Designing a minibinder for a metal-sulfur cluster assembly factor

The surface this binder covers is made mostly of loops, with a few helical residues, and mixes hydrophobic side chains with scattered charges. It belongs to a metal-sulfur cluster assembly factor from Chloroflexota, shown as a sequence that may be just one domain of the protein.

Target sequence: MATKDMVLEALRGVMDPELGLSVVDLGMIREVLISGEQVEVKMVLTAPFCPLADAITEDARQAIEALPGVREAKVTLLDEPWDPAWIKRGA

The 66-residue binder meets this surface mainly through its first two helices.

Starting binder: PSEEDYIEVIKRHLRYLKRDIRERDPEAAKIVIRLLLKYIRESKHPSPEMRELVEEVYRIIRELSQ

The predicted pose of the binder on its target:
């Protein structure tokens, strides 16, 4: 059974190609919901009309589905604005 | 996306940039600047309103580089 930490670690491999940071580090991951072998991740985009949205969400879905114990992954794009205050910082 | 969509998103991110500067957050500021420049490039035929907004963005970026 997948854990939230496993899901977030998989998502650190999913990069925003224009910004060079992962979707996790950009603070784009808002919620991780695990129900048995099903995982849903809710995320926001840094812009409401990003032409790369489908590619980023599909990369995220595939990364989660590759985890042991995951049968189905779903990535849901939220209609709320991204906030740069959510960007992960180093120390 | 319409010109008004770009105006709205640029205004929003300019507010973020001003907050990042005020709060001394250079990592967030760098990312927001890259997004602003992307939106400006993607908007094509700027109205007078858009041109004024773009000039304000460049003014702030120039001040940061001094």
């Amino acid at each position: 059974m997948a854990t939230k930490d496993m899901v977030l670690e998989a998502l650190r491999g999913v990069m925003d190609p224009e910004l060079g940071l992962s979707v996790v580090d950009l603070g784009m991951i808002r919620e991780v919901l695990i129900s048995g072998e099903q995982v849903e991740v809710k995320m926001v985009l840094t812009a409401p009309f990003c032409p790369l949205a489908d590619a980023i969400t599909e990369d995220a879905r595939q990364a989660i589905e590759a985890l042991p114990g995951v049968r189905e992954a779903k990535v849901t794009l939220l209609d709320e604005p991204w906030d740069p205050a959510w960007i992960k910082r180093g120390a | 996306p319409s010109e008004e969509d770009y105006i709205e998103v640029i205004k929003r991110h300019l507010r973020y940039l001003k907050r990042d500067i005020r709060e001394r957050d250079p990592e967030a500021a760098k990312i927001v600047i890259r997004l602003l420049l992307k939106y400006i490039r993607e908007s094509k035929h700027p109205s007078p309103e858009m041109r004024e907004l773009v000039e304000e963005v460049y003014r702030i970026i120039r001040e940061l580089s001094q």

Every structure here is modeled, and every verdict on binding is a prediction from the modeled interface's score, not a measurement. Each mutant is compared with the parent sequence, the best design up to that point.

1. What happens when the binder's Ile31, which rests on target Leu19, Leu21, Trp82 and Ile87 from helix 2, changes to Phe? Predicted affinity falls sharply. The mutant has no reliable docked position, perhaps because a rigid ring cannot fit among these hydrophobic side chains.

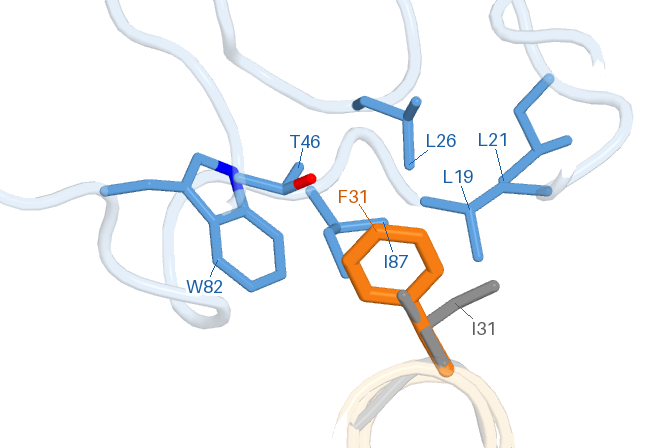
Ile31 to Phe, overlaid on the parent's pose near target Leu19, Leu21, Trp82 and Ile87, with the old side chain gray, the new one orange and target residues blue. Here and below, any dashes link polar atoms that lie close in one sampled model; the discussion ignores those that don't recur across predictions.

2. How does Ile31 to Trp fare against the same four target residues? It is predicted to weaken binding greatly. The binder again finds no convincing placement, which suggests that the space is too small for an aromatic group.

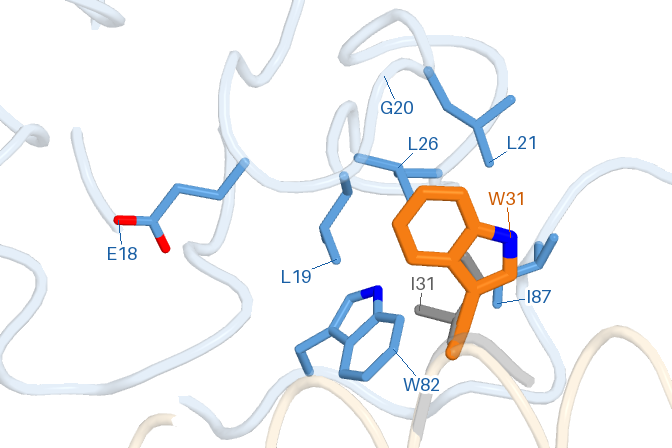
Ile31 to Trp, overlaid on the parent's pose near target Leu19, Leu21, Trp82 and Ile87.

3. One turn along helix 2, the binder's Leu35 lies against target Leu19, Thr46 and Trp82, so what does Leu35 to Trp do? The mutant is far inferior by the score. Its docking is uncertain, and the bulky indole probably crowds a spot that leucine already fills.

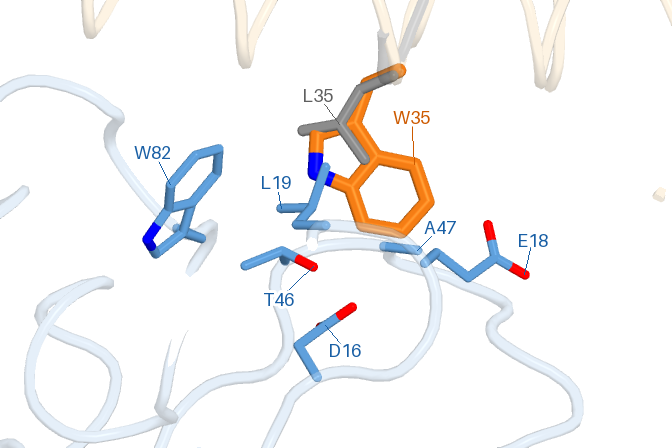
Leu35 to Trp, with target Leu19, Thr46 and Trp82.

4. What follows from Arg19 to Met in binder helix 1, where arginine forms a salt bridge with target Asp83? Predicted affinity drops steeply. No dependable pose emerges. Methionine is long but uncharged, so the missing ion pair is a likely cause.

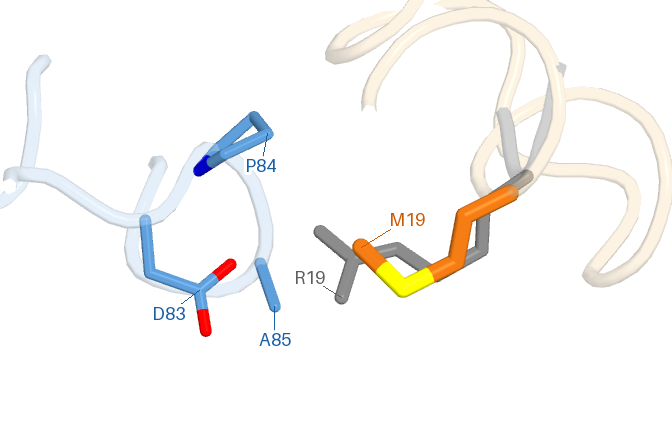
Arg19 to Met, with target Asp83, Pro84 and Ala85.

5. Does Glu42 to Asp matter, at a helix 2 position where the binder only grazes target Phe49? Predicted affinity is essentially unchanged. The shorter acid makes no lasting contact with the target, and there was apparently little to lose.

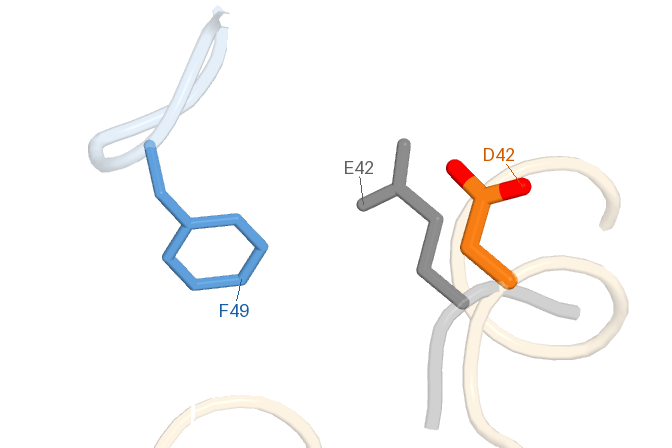
Glu42 to Asp, with target Phe49.

6. What about Ile31 to Val, which removes one carbon from the binder side chain facing target Leu19, Leu21, Trp82 and Ile87? The mutant is about level by the score and is not kept. Valine touches Leu26 instead of Leu21 and retains the other three partners, so a slightly smaller branched hydrocarbon seems sufficient.

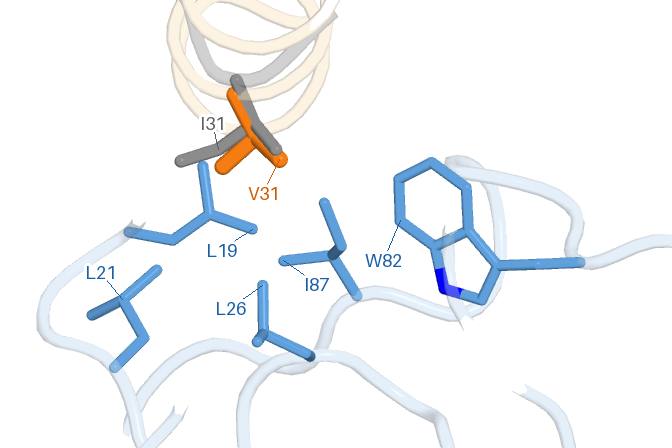
Ile31 to Val, with target Leu19, Leu21, Leu26, Trp82 and Ile87.

7. How does the same hydrophobic patch respond to the binder mutation Ile31 to Ser? Predicted affinity falls a long way, and the model cannot place the binder with confidence. Serine is probably too small and polar to cover the patch. All four substitutions point to a need for a medium-sized aliphatic side chain.

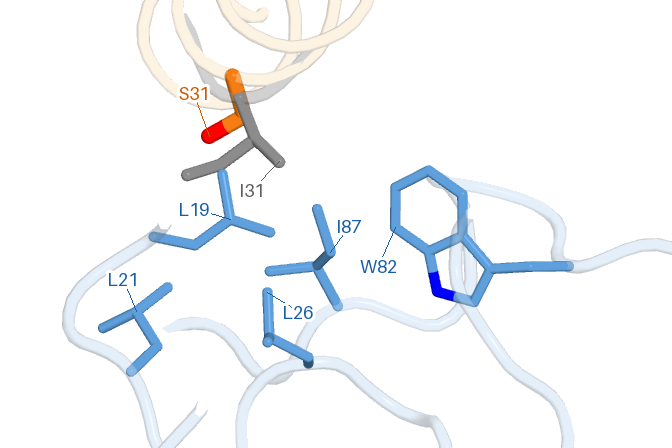
Ile31 to Ser, overlaid on the parent's pose near target Leu19, Leu21, Trp82 and Ile87.

8. The binder's Tyr39, in helix 2, touches target Ala47 and hydrogen-bonds to the backbone of Thr46, so what does Tyr39 to Phe bring? Predicted affinity rises, and this mutant becomes the parent sequence. The ring stays on Ala47 without the hydrogen bond, while binder Asp5 gains contact with target Phe49. Burying the hydroxyl may have cost more than its bond repaid.

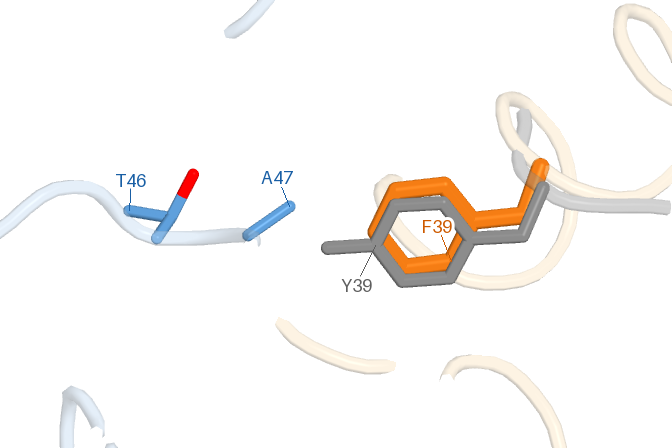
Tyr39 to Phe, with target Thr46 and Ala47.

9. What does Tyr16 to Phe do in binder helix 1, where tyrosine lies on target Pro84 and hydrogen-bonds to the backbone of Trp82? Predicted affinity holds roughly steady, and tyrosine stays. Phenylalanine keeps the Pro84 contact, suggesting that the lost hydrogen bond adds little overall.

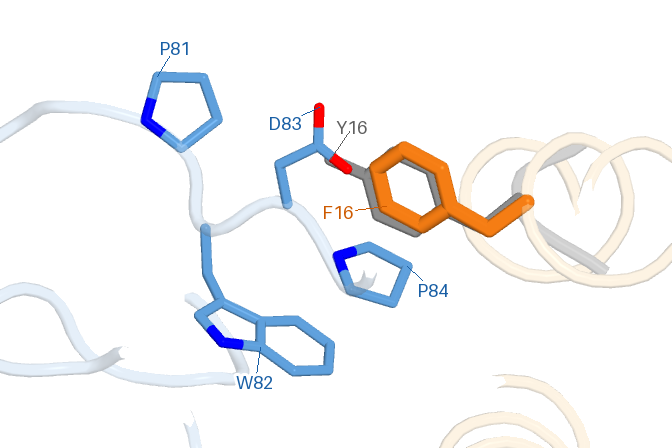
Tyr16 to Phe, with target Trp82 and Pro84.

10. What is the effect of Leu35 to Asn, where the binder meets target Leu19, Thr46 and Trp82? The mutation is predicted to weaken binding severely. No trustworthy complex forms, plausibly because a polar amide suits these largely nonpolar neighbors poorly. Given the Trp result, both size and hydrophobicity appear to count.

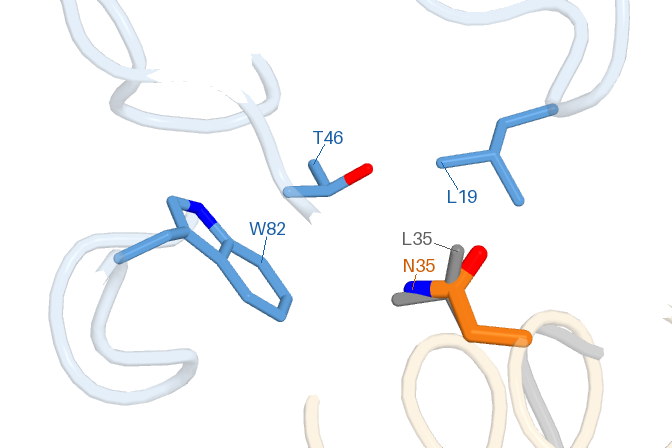
Leu35 to Asn, overlaid on the parent's pose near target Leu19, Thr46 and Trp82.

11. How does His13 to Tyr play out, replacing a binder helix 1 residue that hydrogen-bonds to the backbone of target Thr46? It is superior by the score and joins Phe39 in the parent sequence. Tyrosine preserves the bond and also reaches target Trp82, which may explain the gain. Near target Glu18, binder Lys38 loses a salt bridge, but a like-charge encounter with binder Glu42 disappears too.

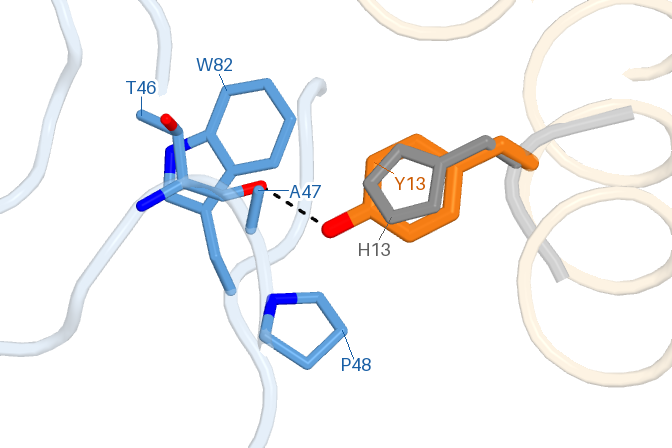
His13 to Tyr, with target Thr46, Pro48 and Trp82.

12. What comes of Arg19 to Asn, at the binder's salt bridge to target Asp83? Predicted affinity falls heavily. Asparagine has no stable contact with the target, binder Tyr16 loses its bond to target Trp82, and binder Ala28 leaves target Pro84. Like the Met mutant, this suggests that the charge pair anchors the surrounding interface.

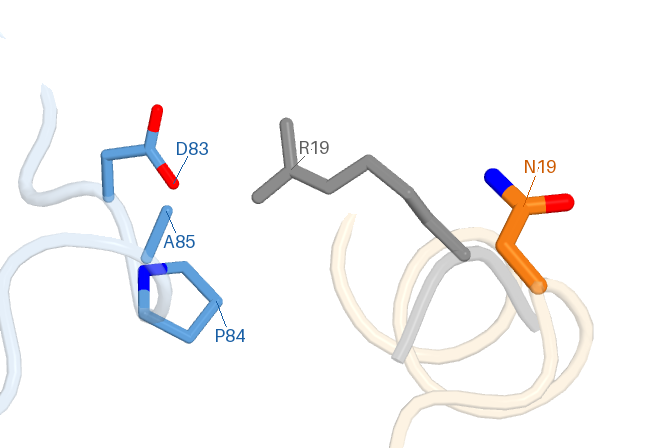
Arg19 to Asn, with target Asp83, Pro84 and Ala85.

13. How does Ile31 to Val behave in the current parent, whose isoleucine touches target Leu19, Leu21, Leu26, Trp82 and Ile87? Once more the two are about even by the score, so isoleucine remains. Valine gives up only Leu21, and the other contacts seem to be enough.

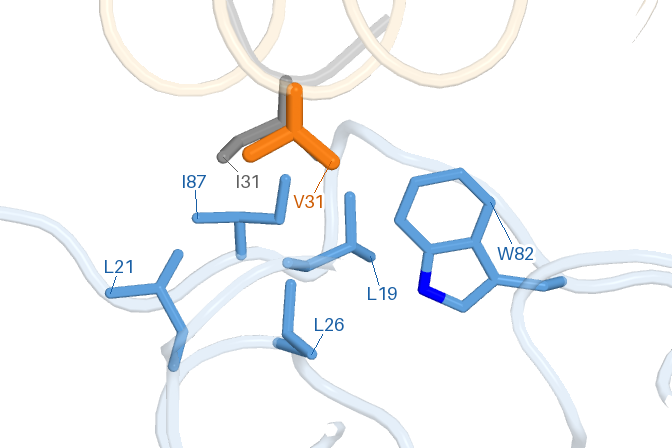
Ile31 to Val in the later parent, with target Leu19, Leu21, Leu26, Trp82 and Ile87.

14. The binder's Val9 sits on target Pro48 and Phe49 from helix 1, so what does Val9 to Ala change? Predicted affinity hardly moves, and the mutation is not adopted. Alanine loses Pro48 but still meets Phe49, which implies that valine's extra bulk contributes little.

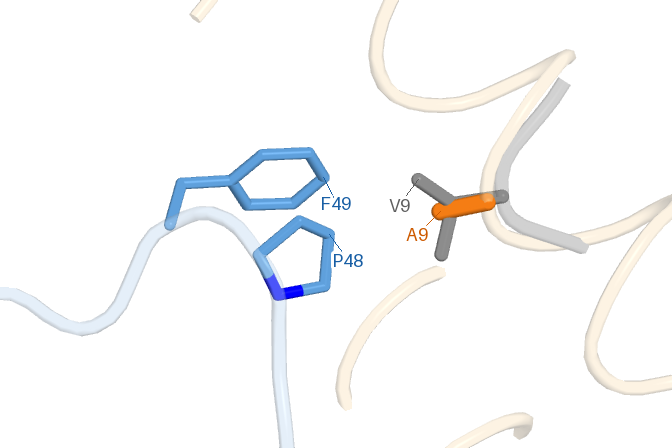
Val9 to Ala, with target Pro48 and Phe49.

15. What happens with Phe39 to Asn, where the binder's ring rests on target Ala47? The mutant is much inferior by the score. Asparagine merely brushes target Phe49, and binder Tyr13 loses contact with target Trp82. The ring may both cover Ala47 and help hold Tyr13 in place.

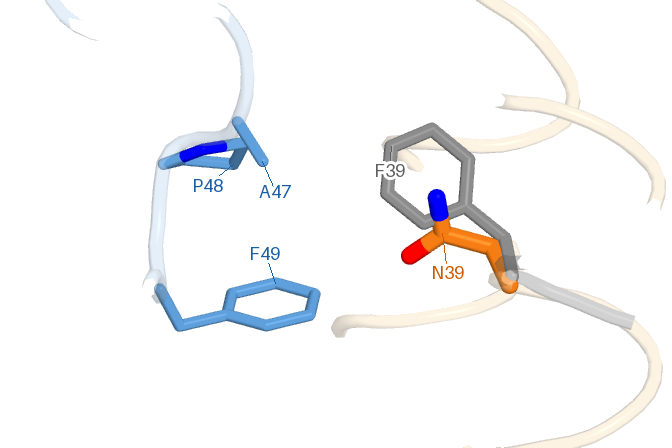
Phe39 to Asn, with target Ala47, Pro48 and Phe49.

16. What does Glu27 to Trp do in binder helix 2, where glutamate leans on target Arg89? Predicted affinity stays about the same, and glutamate is retained. Tryptophan touches Arg89 and adds target Leu21, but binder Ala28 comes off target Pro84, so gain and loss may cancel.

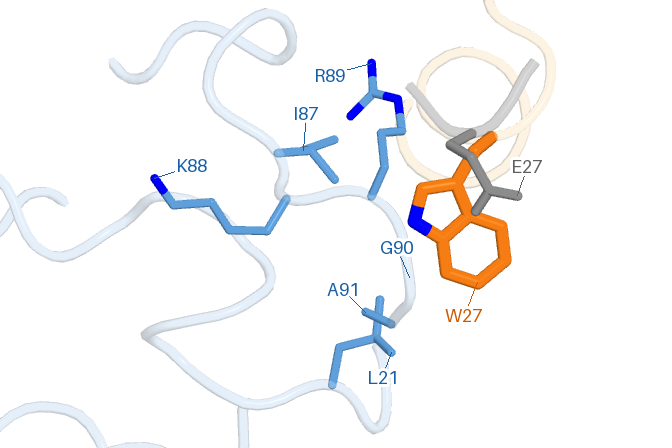
Glu27 to Trp, with target Leu21 and Arg89.

17. The binder's Arg34, in helix 2, contacts target Leu19 and hydrogen-bonds to its backbone, so how does Arg34 to Met compare? It is predicted to leave binding much as it was, and the parent stands. Methionine keeps the nonpolar contact, while a restored salt bridge between binder Lys38 and target Glu18 may offset the missing hydrogen bond.

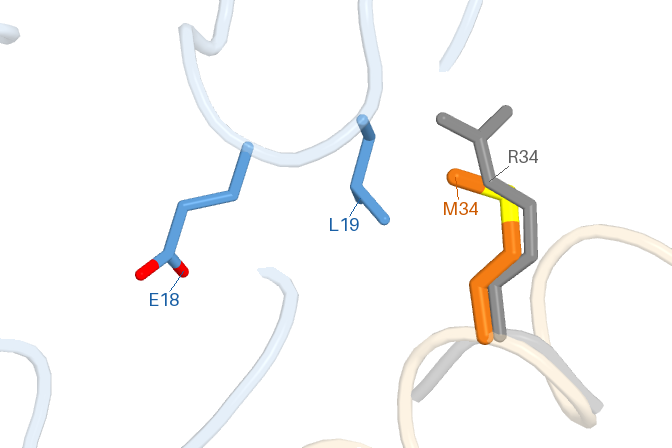
Arg34 to Met, with target Glu18 and Leu19.

18. And Phe39 to Leu, which exchanges the binder's ring on target Ala47 for a branched chain? Predicted affinity falls, though less than with Asn. Leucine only skims target Phe49, and binder Tyr13 again parts from target Trp82, although binder Tyr16 gains contact with target Asp83. Hydrophobicity seems to help, but a ring's shape and reach appear necessary for the full benefit.

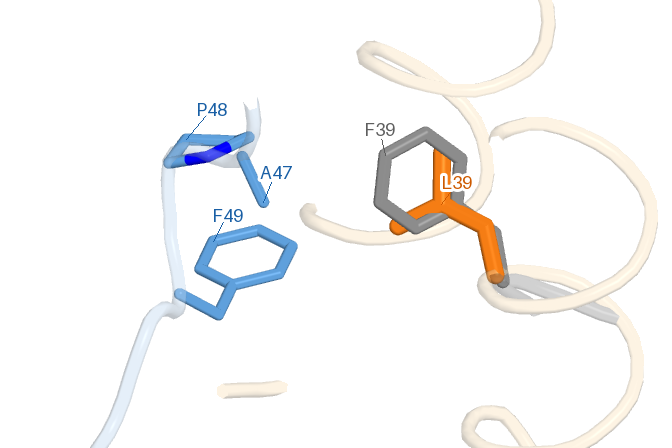
Phe39 to Leu, with target Ala47, Pro48 and Phe49.

19. What results from Asp20 to Met in binder helix 1, where aspartate scarcely reaches target Pro84? The mutation is predicted to strengthen binding and is carried forward. Methionine settles against target Pro84 and Ala85, and binder Tyr13 adds contact with target Pro48. A flexible nonpolar chain probably suits this surface better than a short acid lying near the target's own Asp83.

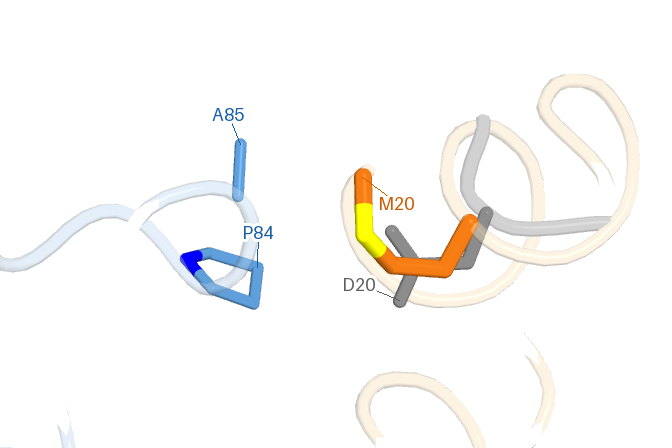
Asp20 to Met, with target Pro84 and Ala85.

The best design combines Tyr39 to Phe, His13 to Tyr and Asp20 to Met. Its predicted affinity is far above that of the starting binder, and its interface is modeled with confidence.

Final binder: PSEEDYIEVIKRYLRYLKRMIRERDPEAAKIVIRLLLKFIRESKHPSPEMRELVEEVYRIIRELSQ

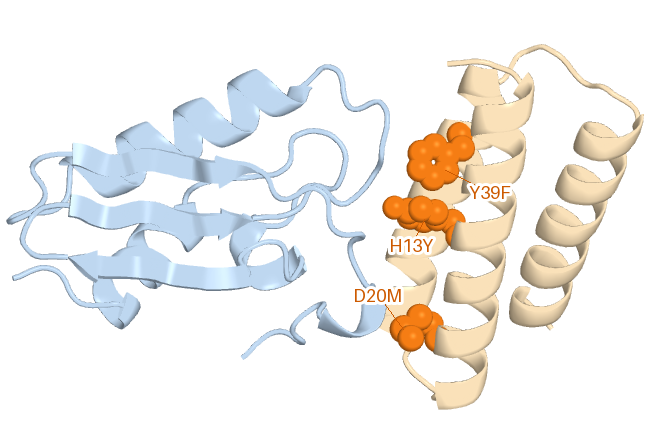
The whole final complex, with the target pale blue, the binder pale orange and the side chains that differ from the start as orange spheres.

The predictions favor a binder that covers the target's hydrophobic patch around Leu19 and Trp82 with medium-sized aliphatic side chains: Ile or Val at binder position 31 and Leu at 35. They favor Phe at 39 against target Ala47 and Pro48, Tyr at 13 to combine a bond to the target's Thr46 backbone with nonpolar contact, and Met at 20 over target Pro84 and Ala85. Binder Arg19 is best left paired with target Asp83.

Binder positions 9, 16, 27, 34 and 42 each tolerate the one substitution tried, without predicted gain. The changes to avoid, by these predictions, are aromatic bulk or small polar groups at binder positions 31 and 35, loss of the ring at 39, and loss of the positive charge at 19.